# Shaping a minibinder against QueH

The target is bacterial epoxyqueuosine reductase QueH, an enzyme of tRNA modification.

Target sequence: MISSSSLLLHCCCGPCATASIDRFVQLGYKVVPYFFNPNIEPSDERKRRLDAFLVVCQSKMLTPIVEDHPDYSHKRGQDRCFSCYSVRLERAKLAAQRFGLEFFSTSLLISPYQKHELIKQVGSGLEGFVYEDLRPFYKDSQQQAKELGIYRQKYCACLESLEESKWLAKRKSEMKRQKSGPTEEWVPRWLVK

Its site includes a helix bearing K47, L50, D51, L54, V55 and Q58, a loop and strand stretch from T63 to D68, and helical residues R98 and F99.

The starting binder, 63 residues long: MDYYEAYEKAIEFAKKNGIDVMKALRLVTKLYLKIRKEGDEENLEEYLQELFKYLIKKKKEKQ

All structures here are predictions, and every effect on binding is judged from those models rather than measured. Mutations always refer to the binder.

## Mutant 1

What does Y3V/E41N do to the starting design? It is predicted to be neutral, so the start remains the running best. In the binder's first helix, Y3 lies against target L50, L54 and V66, whereas valine only grazes L50. Loop residue E41 gives up its salt bridge to target K47 but also its proximity to like-charged D51. The pose shifts, and these contacts do not explain the level result.

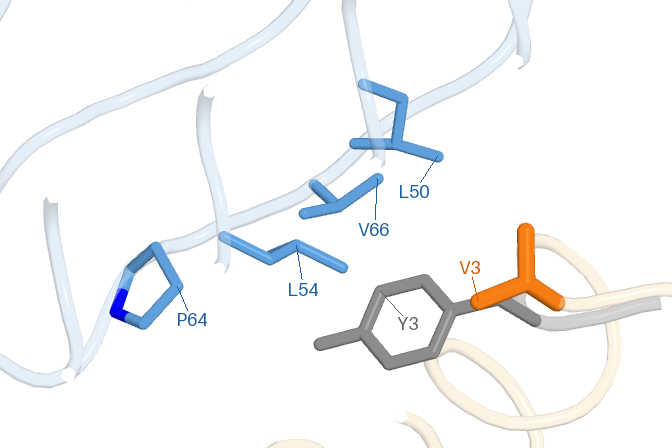
Y3V near target L50, L54 and V66, with the old side chain gray, the new one orange and target residues blue. In every panel, a dashed line is a polar contact in that particular model; the description keeps to bonds found in a majority of the models.

## Mutant 2

How about Y3K/L25H/E41Y? This ranks far worse, and the binder cannot be placed reliably. Lysine brings charge to the greasy patch that Y3 covers, a plausible cost, but the changes at second-helix L25 and at E41 could also contribute.

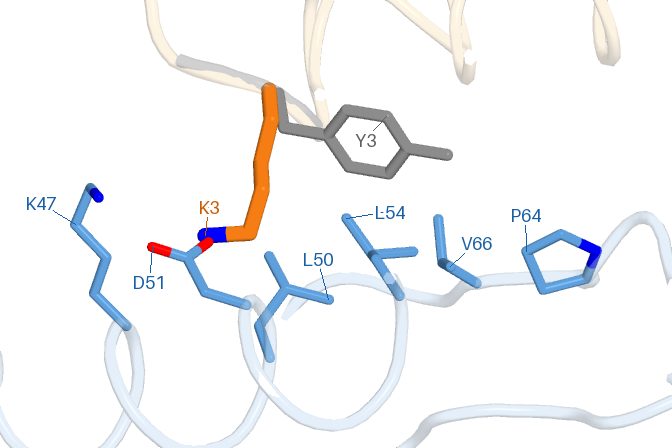
Y3K near target L50, L54 and V66.

## Mutant 3

Where does Y3H/E8D/L33M land? Far below the running best, with its binding mode uncertain. Histidine is more polar than Y3, aspartate shortens E8's reach toward its salt-bridge partner, target R98, and methionine replaces a branched side chain resting on target L54, V55 and Q58. Their effects cannot be separated.

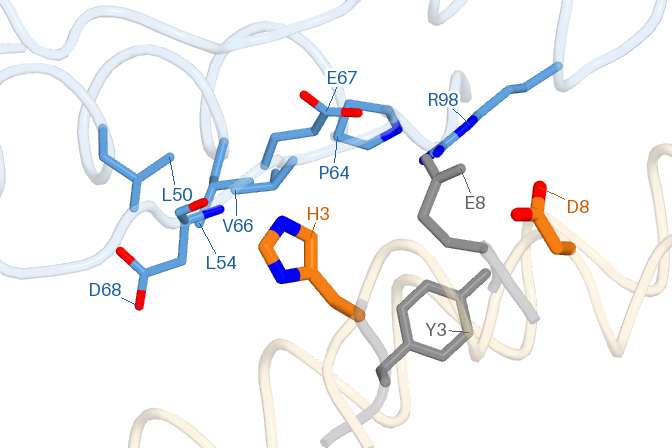
Y3H/E8D with target L50, L54, V66 and R98.

## Mutant 4

What happens with L25F alone? It is predicted to be strongly deleterious. L25 only brushes target T63, yet with phenylalanine no dependable pose emerges. The ring may not fit this arrangement, though so faint a contact explains little.

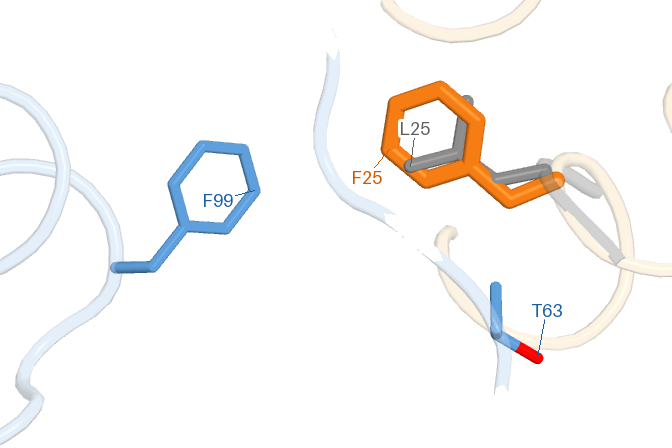
L25F near target T63 and F99.

## Mutant 5

And Y4V/E8D/L25Q? The mutant ranks worse. First-helix Y4 spreads over target L50, V66, E67 and D68, while valine merely skims R46, L50 and D68. D8 loses the bridge to target R98, and Q25 lightly touches I65 and F99 in a shifted pose. Lost coverage and charge pairing may both matter.

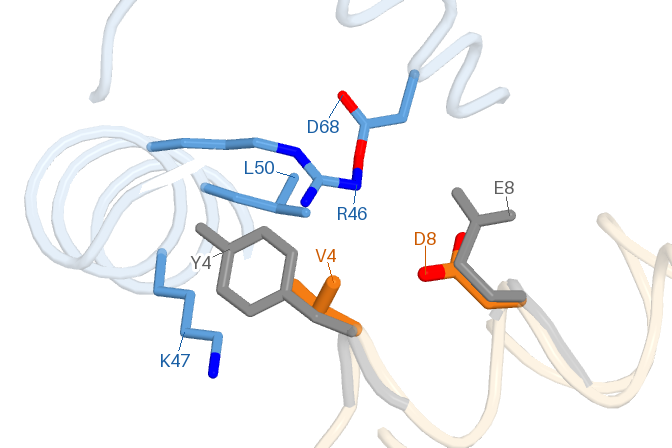
Y4V/E8D with target R46, K47, L50 and D68.

## Mutant 6

How does Y3F/I11E fare? It ranks better and becomes the running best. F3 keeps tyrosine's contacts with target L50, L54 and V66, suggesting that the hydroxyl is dispensable. Position 11, in the first helix, goes from grazing target R98 to grazing F99. As the pose shifts, binder T29 settles against target P64, and binder D2 leaves like-charged target D68. Neither mutation can take sole credit.

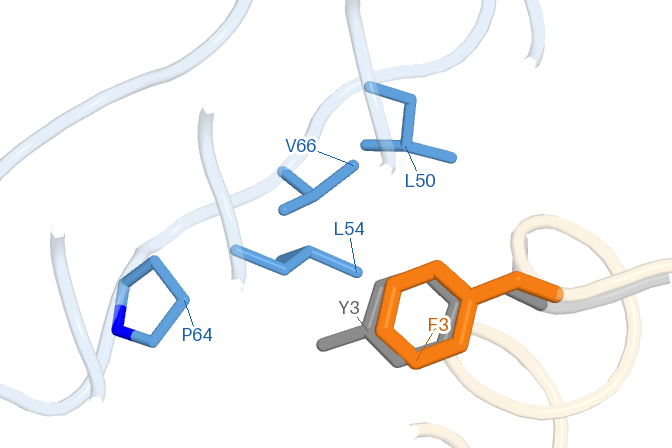
Y3F near target L50, L54 and V66.

## Mutant 7

What comes of F3R/E11D/L33R? The prediction is strongly deleterious, with no trustworthy placement. Besides shortening E11, this puts arginines where F3 and L33 meet a largely nonpolar surface around target L54, which probably accommodates charge poorly.

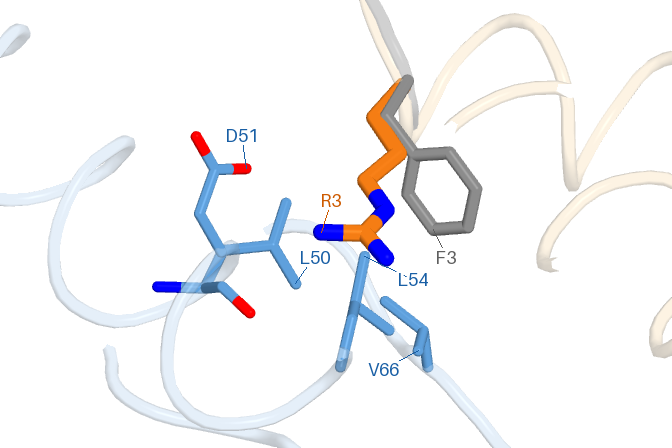
F3R near target L50, D51, L54 and V66.

## Mutant 8

Now L25I/Y32W/L33E, all in the second helix: better or worse? Far worse, and the pose is unresolved. Tryptophan removes the hydroxyl of Y32, which hydrogen-bonds to target D51, while glutamate puts charge by target L54 and V55. Either could hurt, as could the branching of I25.

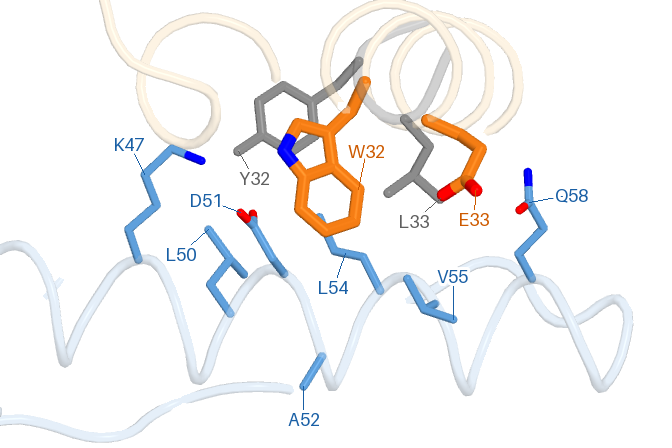
Y32W/L33E with target K47, D51, L54 and V55.

## Mutant 9

What is the effect of Y7H, in the first helix? It is predicted to be beneficial and is carried forward. Tyrosine hydrogen-bonds to the backbone of target P64 and V66. Histidine keeps the V66 bond and still lies against I65 and V66. The smaller ring may seat better along this strand, but the contacts do not clearly explain the gain, since the shifted pose also brings binder D2 and K15 near like-charged target D68 and R98.

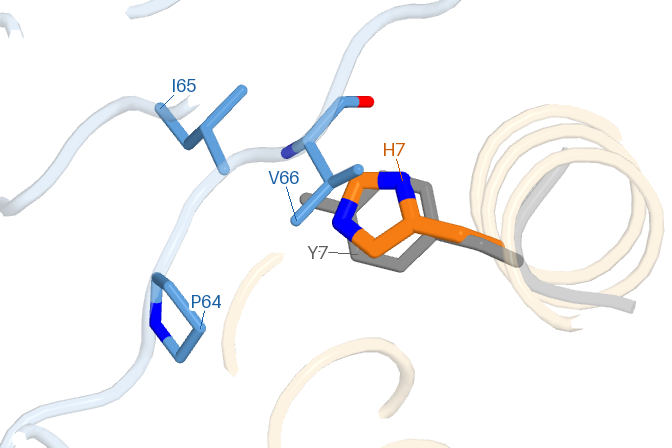
Y7H beside target P64, I65 and V66.

## Mutant 10

What about K23D/L25F/R26G, in the second helix? It ranks better, giving a new running best. By now L25 rests on target F99, and phenylalanine extends that contact to I65. G26 only skims target T63, where arginine lay against it, and position 23 has no lasting target contact either way. Binder M22 gains target I65, binder L33 gains V55, and binder D2 leaves D68.

L25F alone ranked far worse in mutant 4, so context matters. Perhaps the earlier pose shifts or the loss of R26 make room for the ring.

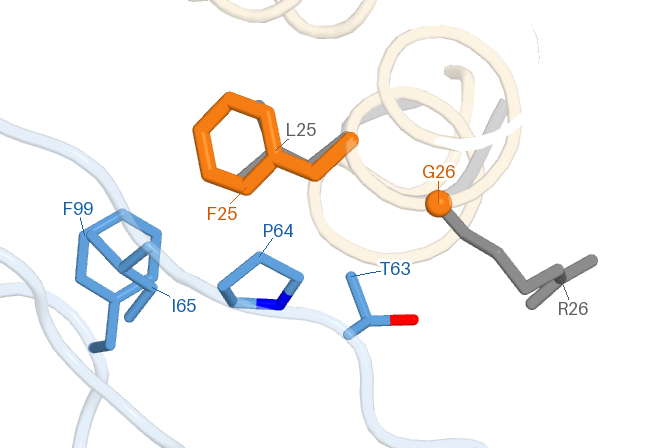
L25F/R26G with target T63, I65 and F99.

## Mutant 11

How does H7L/T29V/Y32W compare? It ranks far worse. Leucine cannot make H7's side-chain hydrogen bond to the target V66 backbone, and it loses I65. Second-helix V29 sits more snugly on target L54 and P64 than threonine does. W32 still hydrogen-bonds to target D51 but no longer nestles against D51 and L54. The pose moves, separating binder F25 from target I65 and binder E41 from K47.

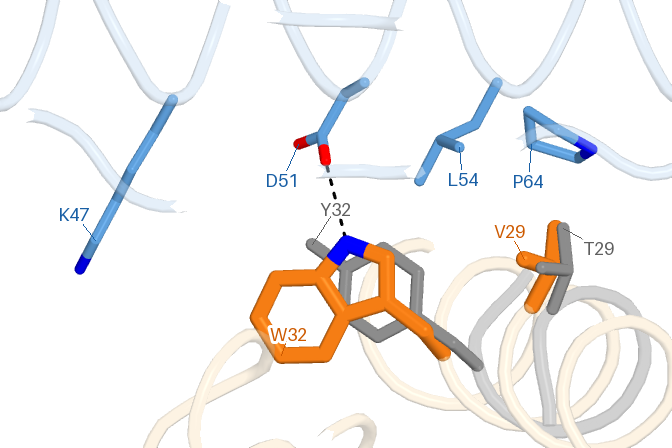
Y32W/T29V with target K47, D51, L54 and P64.

## Mutant 12

What follows from F3W/Y4G? This pair is predicted to be strongly deleterious. In a shifted pose, W3 has no stable target contact and G4 only brushes target H69. The patch around target L50 and V66 loses both rings, and binder L33, R36 and E41 shed contacts too, suggesting that this end helps position the whole binder.

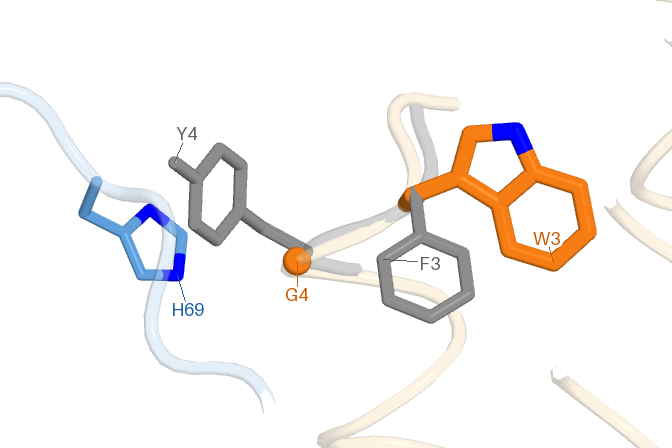
Y4G/F3W with target H69.

## Mutant 13

And M22D/E41K? The ranking falls steeply, with no credible pose. Second-helix M22 lies against target T63, I65 and F99, a mostly hydrophobic spot ill-suited to aspartate. Lysine at 41 would repel target K47 rather than pair with it. Either might be responsible.

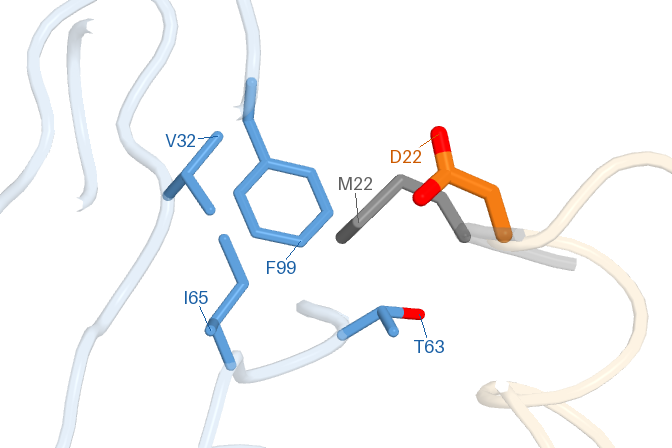
M22D near target T63, I65 and F99.

## Mutant 14

What does Y32F, the removal of one hydroxyl, do? It ranks far worse. The ring stays on target L54 but loses its hydrogen bond and packing with D51. The binder's E41 bridge to target K47 and L33 contact with V55 also vanish, so the hydroxyl appears to hold this region in register.

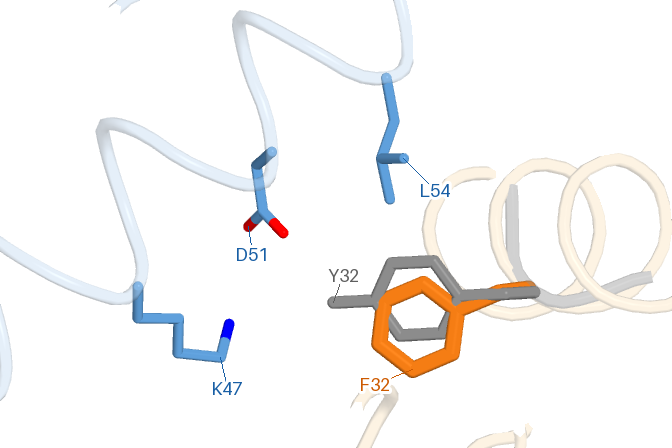
Y32F near target K47, D51 and L54.

## Mutant 15

How is Y4M received? It is predicted to be strongly deleterious. Methionine keeps target E67 but trades L50, V66 and D68 for A95, R98 and F99 as the pose changes. A flexible chain seems a poor substitute for the broad ring.

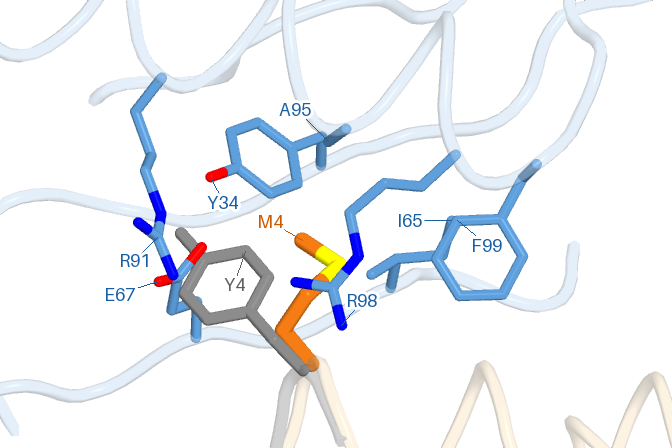
Y4M with target E67, A95, R98 and F99.

## Mutant 16

Where does L33D rank? Far worse, and the model cannot settle on a placement. Leucine covers target L54, V55 and Q58, whereas a short, charged aspartate would probably pay to shed its water with little in return.

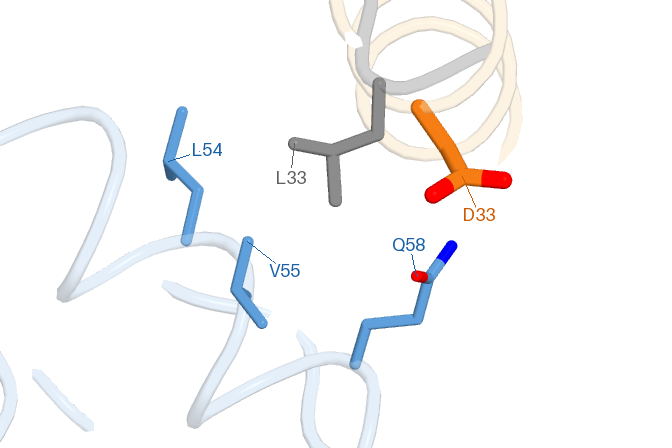
L33D near target L54, V55 and Q58.

## Mutant 17

What of H7N/Y32A? It ranks far worse, leaving the binding mode in doubt. Asparagine can hydrogen-bond but lacks H7's ring against target I65 and V66. Alanine removes Y32's hold on target D51 and L54, which mutant 14 suggests could be damaging enough alone.

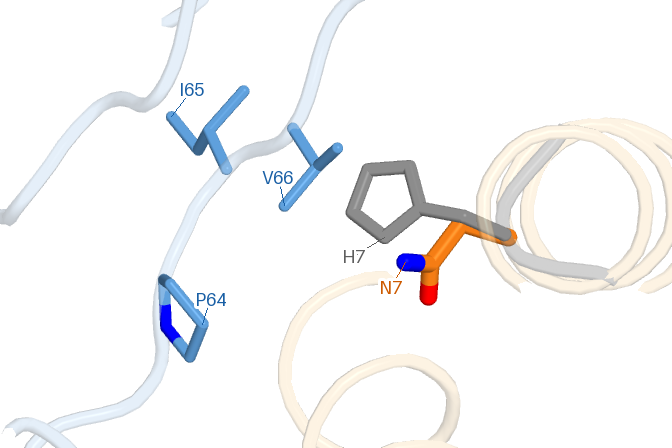
H7N beside target P64, I65 and V66.

## What this target wants

The overall best is mutant 10, carrying Y3F/Y7H/I11E/K23D/L25F/R26G. It ranks far better than the start, and its predicted interface is confident.

Final sequence: MDFYEAHEKAEEFAKKNGIDVMDAFGLVTKLYLKIRKEGDEENLEEYLQELFKYLIKKKKEKQ

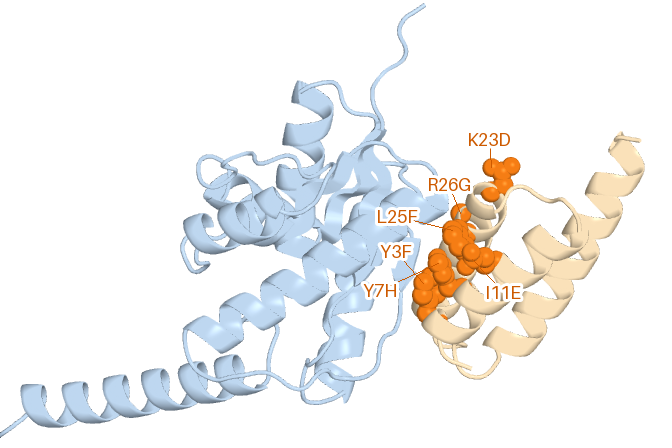
The final complex, with the target pale blue, the binder pale orange and side chains that differ from the start as orange spheres.

On the binder's first helix, the predictions favor F3 and Y4 as rings over target L50 and V66, although a mutant with valine at 3 was neutral. Position 7 prefers histidine, hydrogen-bonded to the target V66 backbone.

On the second helix, they favor hydrophobic M22 and F25 against target I65 and F99, with F25 supported only in its later context. Y32 needs its hydroxyl for target D51, and L33 suits the surface of target L54 and V55. The final model also pairs binder E11, R36 and E41 with target R98, D51 and K47 respectively, though none of these bridges is tested alone.

The clearest things to avoid are phenylalanine at binder position 32, methionine at 4 and aspartate at 33. Charge at 3 or 22 also looks unfavorable, but that evidence comes only from combined mutations.